Q: The target is a conserved domain protein from Pseudomonas, possibly just one domain of it, and the binder is a nanobody.

Target: MTSQNKNWIVRDDRASDVNTLTVAGVVPTTASNTFPMLTVSNTQGGTGQLVLNLTYKTEDYGLQVMGEAQVIYTQPSDPTITSVWIYQDNKLLVGIDDITVIH

Starting nanobody: EVQLVESGGGLVQPGGSLRLSCAASGFPFFIYFMSWVRQAPGKGLEWIGRINLFGDTLYNPSLKSLVTISRDNSKNTLYLQMNSLRAEDTATYYCARFRLYYPLGYYDDLGGLDYWGQGTTVTVSS

Computed backbone of the complex, before any changes:
């Protein structure tokens, strides 16, 4: 995968008072009631890979307007994770191996 | 506690330029969409523009020739660059953040802003 992950960032903040790995992205939306979500995939990745699925949840009411929203996944900091792989509809959306580490 | 602190306001001559800063603390700035809003004396709020996590911007069409919004996530700071200032740009300028997961359309929207700074005042006077 190319290193050009313009709409995605992975930050692993290993400071003891934070201790959080964050995966964040900006994704398109087609309605004001459609919200992106990232969840851990039940498909095991390779060594050091965190595998996530991007899905959208639609609430009961909204406007049909084009836009964008952030999508965020967090877990405790994990120095064994060296890359993040995000799928949508069983197709690879993006691979991220430039994790920003904060101490 | 969430804090947004604007700075850089003051008196500027017509035609001049000014850069406002907004220092953010108490939250993970890098994951939030951010906005600048202004209020001229005796007037309502006017949306200036917004910026997503990665620096992509949308501006009020009536202001886009005057303003540039940028951010430095390593410094937790939002910026507003203003050029070719006129008397009508005299206002209090506010930094504000959007609540997480608020879907933003390609239009001005103040409805998702959950925290506002105290503002910094810009006076454009000849």
């Amino acid at each position: 995968m190319t290193s050009q992950n313009k709409n995605w960032i992975v930050r692993d903040d290993r400071a003891s008072d934070v201790n959080t790995l964050t995966v964040a992205g900006v994704v398109p939306t087609t309605a004001s009631n459609t919200f992106p979500m990232l969840t851990v995939s039940n498909t095991q990745g390779g060594t050091g890979q965190l595998v996530l699925n991007l899905t959208y949840k639609t609430e009961d009411y909204g406007l049909q307007v084009m836009g964008e929203a952030q999508v965020i996944y967090t877990q405790p900091s994990d120095p064994t994770i060296t890359s993040v792989w995000i799928y949508q509809d069983n197709k690879l959306l993006v691979g991220i191996d430039d994790i920003t580490v904060i101490h | 506690e969430v804090q947004l602190v604007e700075s850089g306001g003051g008196l500027v001559q017509p035609g001049g330029s000014l850069r406002l800063s907004c220092a953010a603390s108490g939250f993970p700035f890098f994951i939030y969409f951010m906005s600048w809003v202004r209020q001229a004396p005796g007037k309502g709020l006017e949306w200036i523009g917004r910026i997503n996590l990665f620096g992509d911007t949308l501006y009020n069409p009536s202001l886009k020739s005057l303003v540039t919004i940028s951010r430095d996530n390593s410094k937790n700071t939002l910026y507003l660059q203003m050029n070719s200032l006129r008397a009508e740009d005299t206002a209090t300028y506010y930094c504000a953040r959007f609540r997480l997961y608020y879907p933003l359309g390609y239009y001005d929207d103040l409805g998702g802003l959950d925290y506002w700074g105290q503002g910094t005042t810009v006076t454009v006077s000849s």

How does the starting design sit?

A: Every structure and outcome here is computed, and none comes from a binding measurement. Numbering is sequential along each chain, not by an antibody scheme.

In CDR1, Phe30 rests on target Ile9, Arg11 and Thr22, while Phe33 covers target Val26 and Glu68 through Gln70. In CDR2, Phe54 lies against target Lys6 through Ile9, Gly25 and Val26. CDR3 follows the target from Val65 to Ile72, with the backbones of Tyr101, Leu104 and Tyr106 hydrogen-bonding to target Gln70, Glu68 and Met66, respectively.

Q: What does Phe33Met/Leu53His/Tyr106Trp/Tyr107Leu do to the nanobody?

A: Phe33 and Leu53 share target Val26, and the tyrosines cover target Val65 through Gly67. The mutant is far less likely to bind, by the model. No reliable pose emerges, so contacts cannot explain the loss.

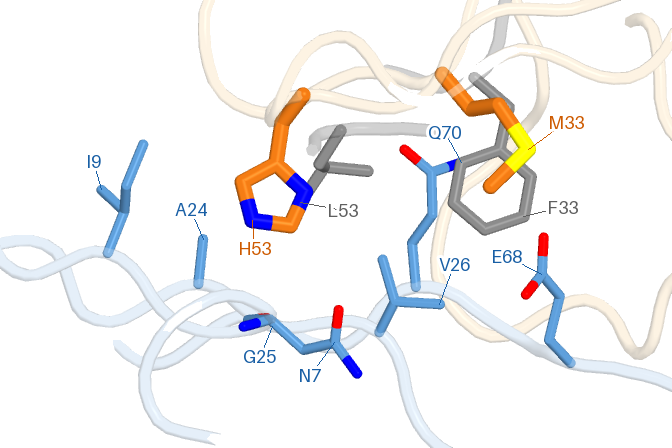
Leu53His and Phe33Met near target Val26, Glu68 and Gln70, with old side chains gray, new ones orange and target residues blue. Only one of the repeated predictions is pictured each time, with dashes for its possible hydrogen bonds; the text goes by what most predictions agree on, which may be fewer bonds.

Q: And Phe30Gln/Tyr106Asn, again from the starting design?

A: Phe30 leans on the target's Arg11 patch, and Tyr106 on its Met66 and Gly67. The pair is expected to hurt. Gln30 only grazes target Arg11, and Asn106 loses the backbone bond to target Met66. Smaller polar groups probably cannot replace the rings' packing.

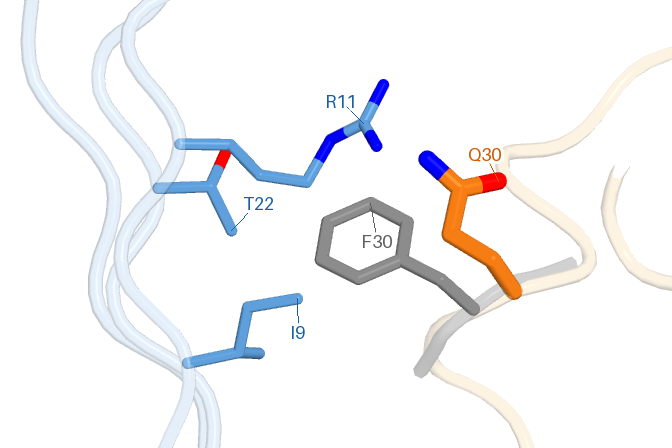
Phe30Gln beside target Ile9, Arg11 and Thr22.

Q: How about Phe30Arg/Phe54Leu/Tyr101Trp/Tyr107Phe?

A: Both phenylalanines touch target Ile9, while Tyr101 meets target Gln70 and Ile72, and Tyr107 target Val65. These swaps are predicted to diminish binding sharply. The placement is uncertain, though Arg30 might repel target Arg11.

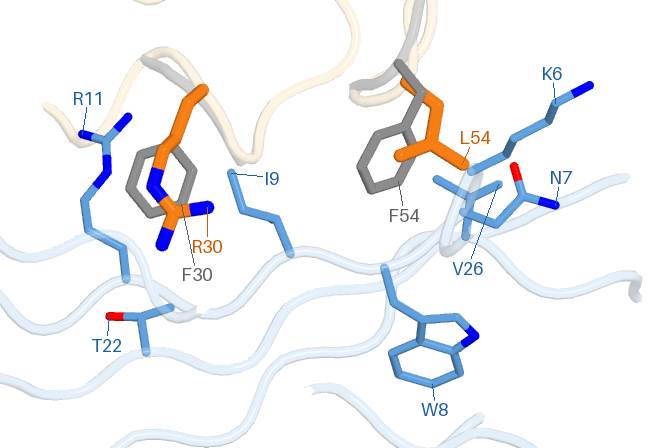
Phe54Leu and Phe30Arg, overlaid on the earlier design's pose, near target Trp8, Ile9 and Arg11.

Q: What happens with Leu104Ile/Tyr107Gly?

A: Leu104 pairs backbones with target Glu68, and Tyr107 rests on target Val65. The change is computed to be favorable, making this the best design so far. Ile104 keeps the backbone bond, while Gly107 makes no lasting contact. Binder Arg50 gains a salt bridge to target Glu68, and the Phe98 backbone bonds to target Gln70, which also pairs backbones with binder Tyr101. Binder Ile31 and Asn52 lose their hydrogen bonds. The loop may settle differently, but neither swap can be credited alone.

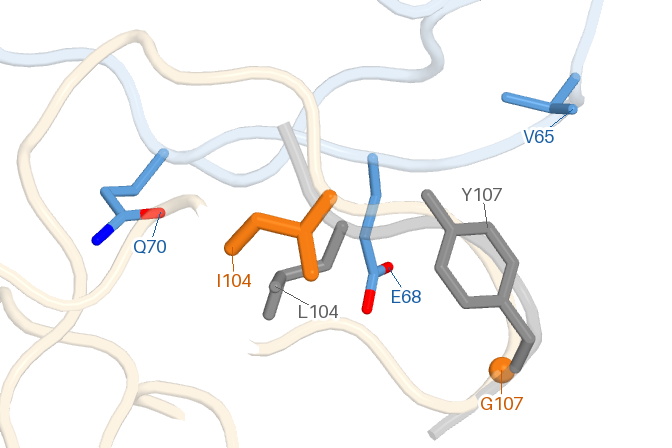
Leu104Ile and Tyr107Gly with target Val65, Glu68 and Gln70.

Q: Carrying both forward, what of Leu100Ile/Tyr101Asn/Pro103Tyr/Ile104Gly?

A: Leu100, Tyr101 and Ile104 line the target strand from Glu68 to Ile72, and Pro103 touches target Thr29, Ser32 and Phe35. This mutant is expected to be a weaker binder. Ile100 packs as leucine does, but the backbone bonds at binder positions 98, 101, 104 and 106 disappear, suggesting a loosened loop.

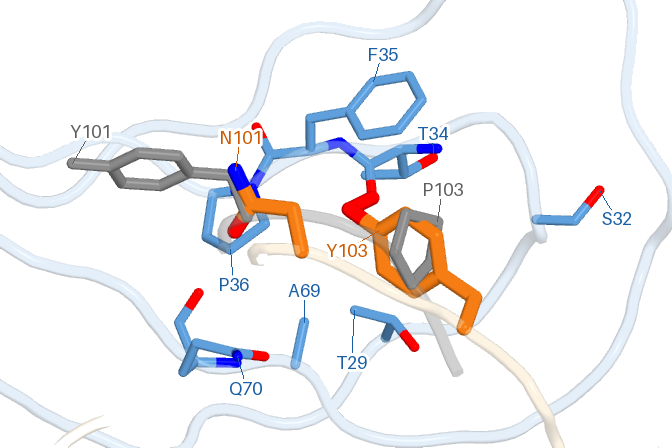
Pro103Tyr and Tyr101Asn near target Thr29, Ser32, Phe35 and Gln70.

Q: And Phe30Gln/Tyr106Thr?

A: Phe30 now touches target Arg11, while Tyr106 bonds to target Met66 and Gly67. The pair is computed to be strongly unfavorable. There is no dependable pose to inspect, but lost aromatic packing is again a plausible cause.

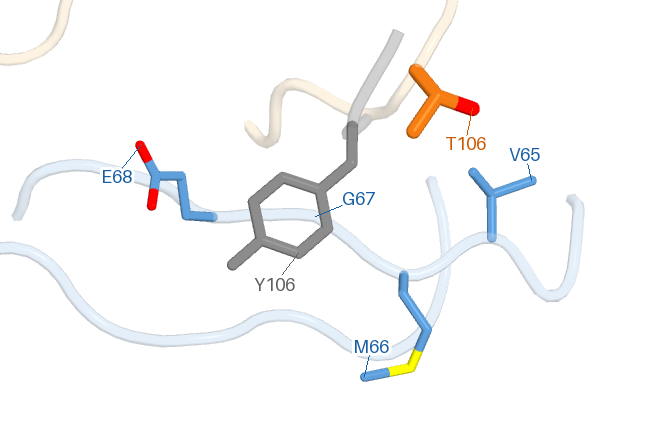
Tyr106Thr beside target Val65 through Glu68.

Q: What about Phe33Val/Tyr102Phe?

A: Phe33 covers target Val26, Glu68 and Gln70, and Tyr102 meets target Phe35. The swaps are expected to hurt. Phe102 keeps its contact, but Val33 reaches only target Gln70, and binder Arg50 loses its salt bridge. Valine is probably too short to fill this central space.

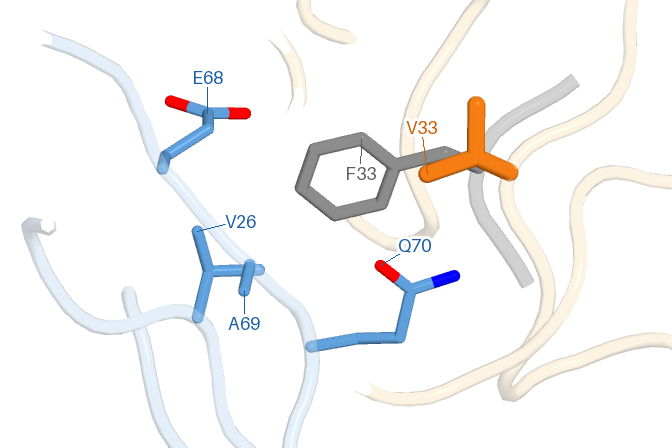
Phe33Val among target Val26, Glu68, Ala69 and Gln70.

Q: How does Phe54Trp/Phe98Gly fare?

A: Phe54 contacts target Asn7 through Ile9 and Val26, and the Phe98 backbone bonds to target Gln70. By the model, binding is much less likely. Trp54 bonds to the target's Lys6 backbone but leaves its Ile9 and Val26, and Gly98 loses the backbone bond. The larger ring may fit poorly, or glycine may slacken CDR3.

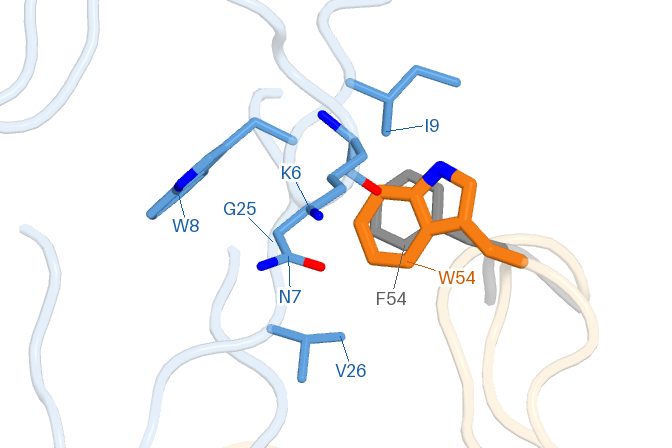
Phe54Trp against target Lys6 through Ile9 and Val26.

Q: And Tyr32Glu/Asn52Ser?

A: Tyr32 only brushes target Gln70, and Asn52 target Val26. The pair is predicted to diminish binding greatly. Neither replacement gains a contact, while binder Phe33, Leu53 and Tyr101 each lose packing. The original residues may support their neighbors, or the added charge may be unwelcome.

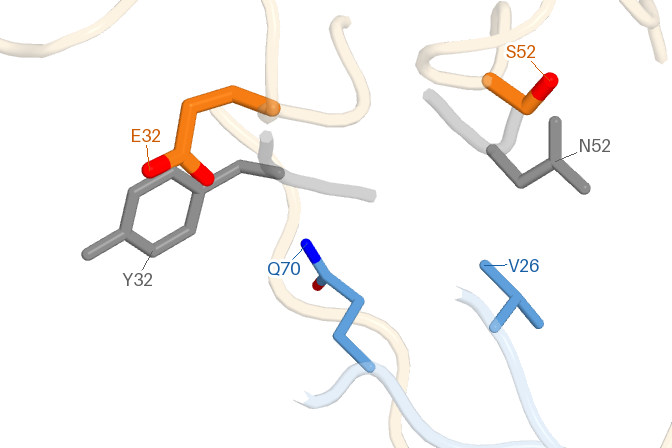
Tyr32Glu and Asn52Ser with target Val26 and Gln70.

Q: What comes of Phe30Glu/Ile31Ala/Leu53Trp/Leu100Ser?

A: Together, the old residues cover target Arg11, Ala24, Val26, Gln70 and Ile72. A far weaker binder is expected, and it finds no convincing pose. Stripping several hydrophobic side chains while enlarging another could spoil the fit.

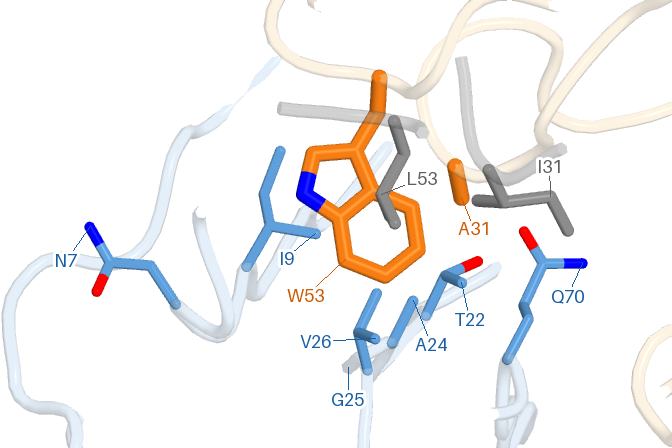
Leu53Trp and Ile31Ala near target Ala24, Val26 and Gln70.

Q: And Phe54Trp/Phe98Asn/Pro103Gly/Ile104Tyr?

A: Phe54 sits by target Trp8 and Val26, and Pro103 by target Phe35. The Phe98 and Ile104 backbones bond to target Gln70 and Glu68. This set is computed to be very unfavorable. Tyr104 keeps its bond, but Trp54 again leaves target Val26, Asn98 and Gly103 hardly engage, and binder Tyr101 loses its backbone pairing. Losing proline's stiffness may contribute.

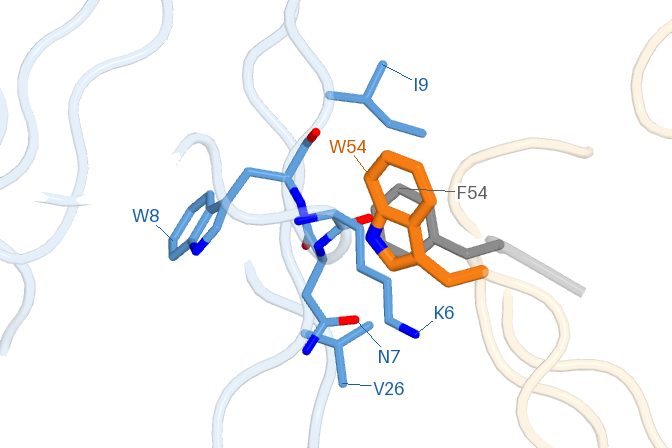
Phe54Trp beside target Lys6, Asn7, Trp8, Ile9 and Val26.

Q: What does Arg99Ser/Pro103Phe do?

A: Arg99 skims target Gln70, and Pro103 rests on target Thr29, Ser32 and Phe35. The mutant is less likely to bind, by the model. Ser99 stays peripheral. Phe103 extends to target Val65 through Gly67, but binder Phe98 and Tyr101 lose backbone bonds to target Gln70. The ring may gain its contacts by displacing the loop.

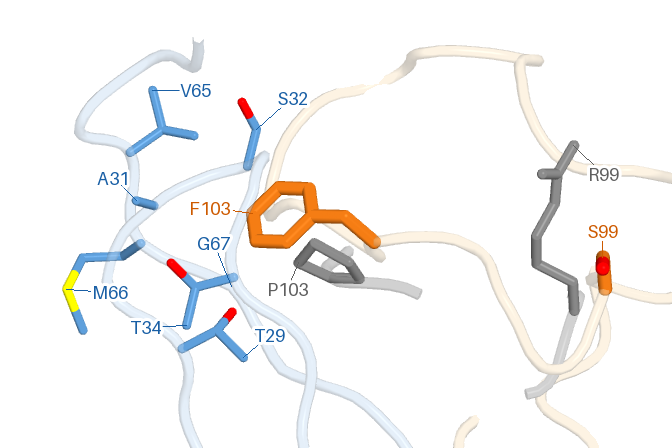
Pro103Phe and Arg99Ser with target Thr29, Ser32 and Val65 through Gly67.

Q: How about Ile31Phe/Leu53Phe?

A: Ile31 touches target Ala24 and Ile72, and Leu53 target Val26. These swaps are predicted to diminish binding. Both rings reach more of the target, yet binder Phe54 loses target Ile9. Crowding is possible, though the contacts give no clear explanation.

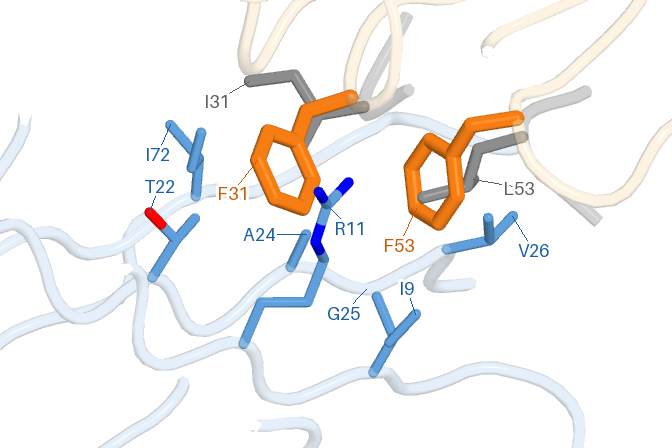
Ile31Phe and Leu53Phe near target Arg11, Ala24, Val26 and Ile72.

Q: And Phe30Tyr/Phe54Tyr?

A: Phe30 meets target Arg11, and Phe54 target Asn7 through Ile9 and Val26. Adding the hydroxyls is expected to hurt. Tyr30 picks up target Ile9, while Tyr54 bonds to the target's Val26 backbone but leaves its Trp8 and Ile9. Satisfying the hydroxyl may pull that ring off its hydrophobic seat.

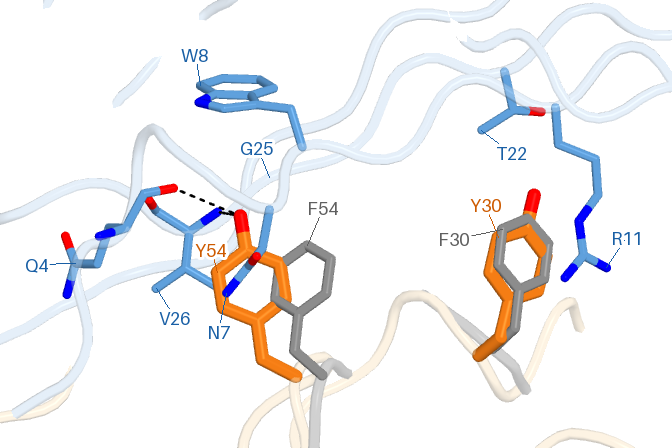
Phe54Tyr and Phe30Tyr with target Asn7, Trp8, Arg11 and Val26.

Q: What about Phe54Ser/Gly105Pro?

A: Phe54 occupies that same patch, and Gly105 only grazes target Met66 and Gly67. The pair is predicted to boost binding, so this becomes the best design so far. Ser54 hydrogen-bonds to target Asn7, and Pro105 lies against target Val65. Binder Phe30 and Leu53 take up target Ile9, and binder Asn52 bonds to target Glu68 again, although binder Phe98 and Tyr101 lose their bonds to target Gln70. Proline may steady the loop while neighbors compensate for the missing ring.

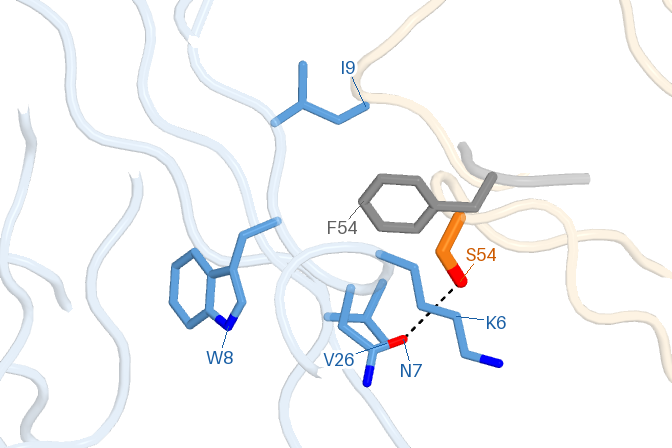
Phe54Ser beside target Asn7, Trp8, Ile9 and Val26.

Q: From that design, what does Arg99Asn/Leu100Tyr do?

A: Arg99 brushes target Gln70, and Leu100 covers target Gln70 and Ile72. The change is computed to be unfavorable. Both replacements keep those contacts, but binder Tyr101 loses target Ile72, and binder Asn52 its hydrogen bond. Tyr100 may crowd its neighbor.

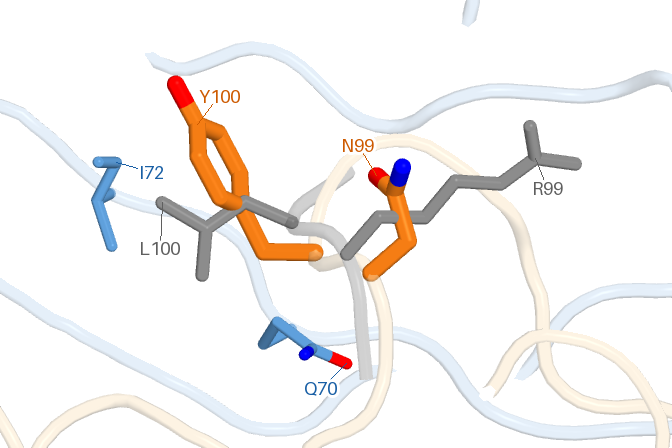
Leu100Tyr and Arg99Asn near target Gln70 and Ile72.

Q: And Asn52Gln/Ser54Tyr/Leu100Tyr/Pro105Glu?

A: Asn52 and Ser54 bond to target Glu68 and Asn7, while Leu100 touches target Gln70 and Ile72, and Pro105 target Val65. The mutant is expected to be a much weaker binder. Its pose is too uncertain to reveal why.

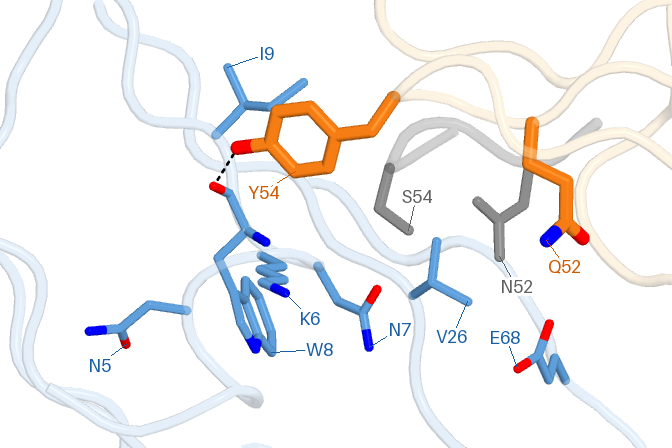
Ser54Tyr and Asn52Gln with target Asn7, Val26 and Glu68.

Q: How does Asn52Asp/Ser54Phe/Phe98Tyr/Tyr101Met fare?

A: Asn52 and Ser54 make those same bonds, Phe98 skims target Gln70, and Tyr101 rests on target Ile72. The combination is expected to help and becomes the best design so far. Met101 pairs backbones with target Gln70 and lies against target Val71 and Ile72, while Phe54 reclaims its patch. Asp52 keeps target Val26 without bonding to target Glu68, and Tyr98 makes no stable contact. Flexible methionine may let the backbones close up, though its effect is not isolated.

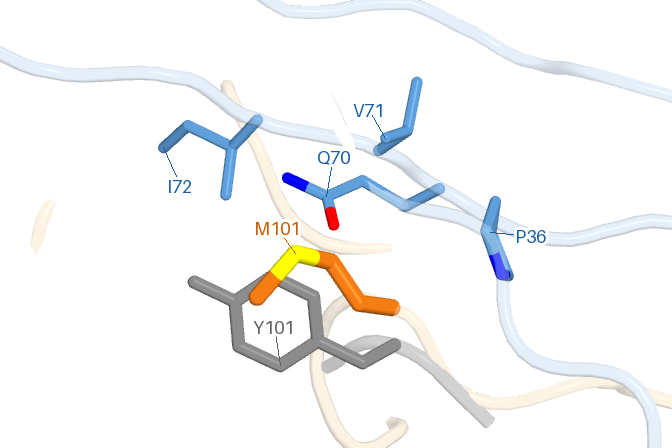
Tyr101Met among target Pro36, Gln70, Val71 and Ile72.

Q: With those kept, what about Tyr102Glu/Tyr106Ser?

A: Tyr102 meets target Phe35, and Tyr106 spans target Met66 through Glu68. The mutant is far less likely to bind, by the model. Glu102 still touches target Phe35, and Ser106 bonds to target Met66 but loses the ring's packing. Hydrogen bonds alone seem insufficient there, and a carboxylate is probably a poor partner for phenylalanine.

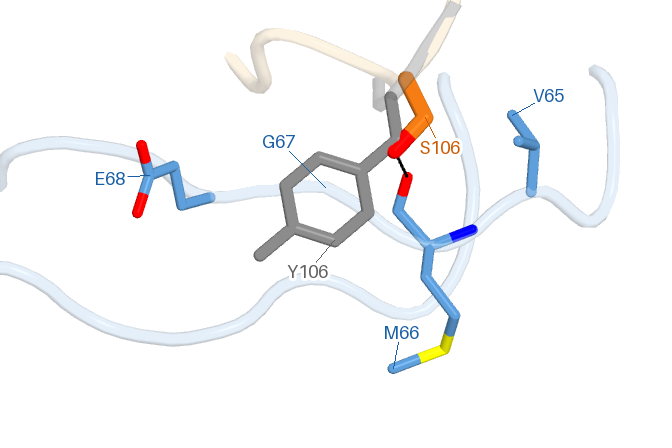
Tyr106Ser beside target Val65, Met66, Gly67 and Glu68.

Q: Which design comes out best overall?

A: It carries Asn52Asp/Phe98Tyr/Tyr101Met/Leu104Ile/Gly105Pro/Tyr107Gly, with Phe54 restored. It is expected to be a far stronger binder than the starting design, and its interface is predicted with confidence.

Final nanobody: EVQLVESGGGLVQPGGSLRLSCAASGFPFFIYFMSWVRQAPGKGLEWIGRIDLFGDTLYNPSLKSLVTISRDNSKNTLYLQMNSLRAEDTATYYCARYRLMYPIPYGDDLGGLDYWGQGTTVTVSS

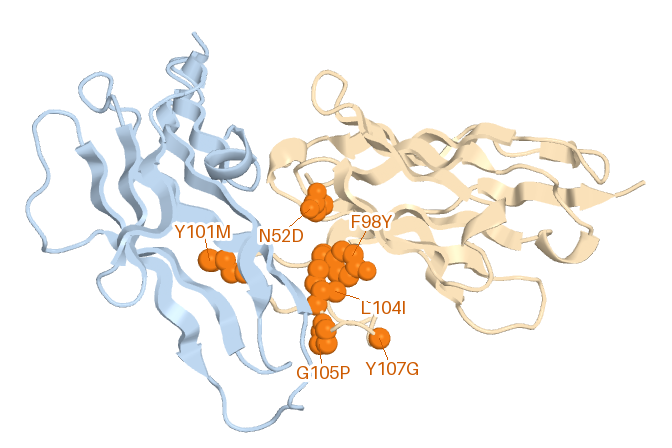
The final complex, with the target pale blue, the binder pale orange and side chains that differ from the start as orange spheres.

Q: What does this target want from a binder?

A: The predictions favor a CDR3 whose backbone pairs with target Gln70, Glu68 and Met66 through binder positions 101, 104 and 106. The preferred loop has methionine at 101, isoleucine at 104, prolines at 103 and 105, and aromatic rings at 102 and 106. Position 107 needs no side chain.

Elsewhere, they favor Phe30 against target Arg11, Phe33 over target Val26 and Glu68, aliphatic residues at 31, 53 and 100, and Arg50 forming a salt bridge with target Glu68. Binder position 54 suits phenylalanine, though serine also serves when introduced with Pro105.

They disfavor mutants with small polar residues at 106, charged or amide side chains at 30, tryptophan or tyrosine at 54, or aromatic rings at 53, 100 or 103. Because the swaps come in groups, each preference is an inference. Extra contacts alone do not ensure better predicted binding, so a swap is best judged by what its neighbors gain or lose as well.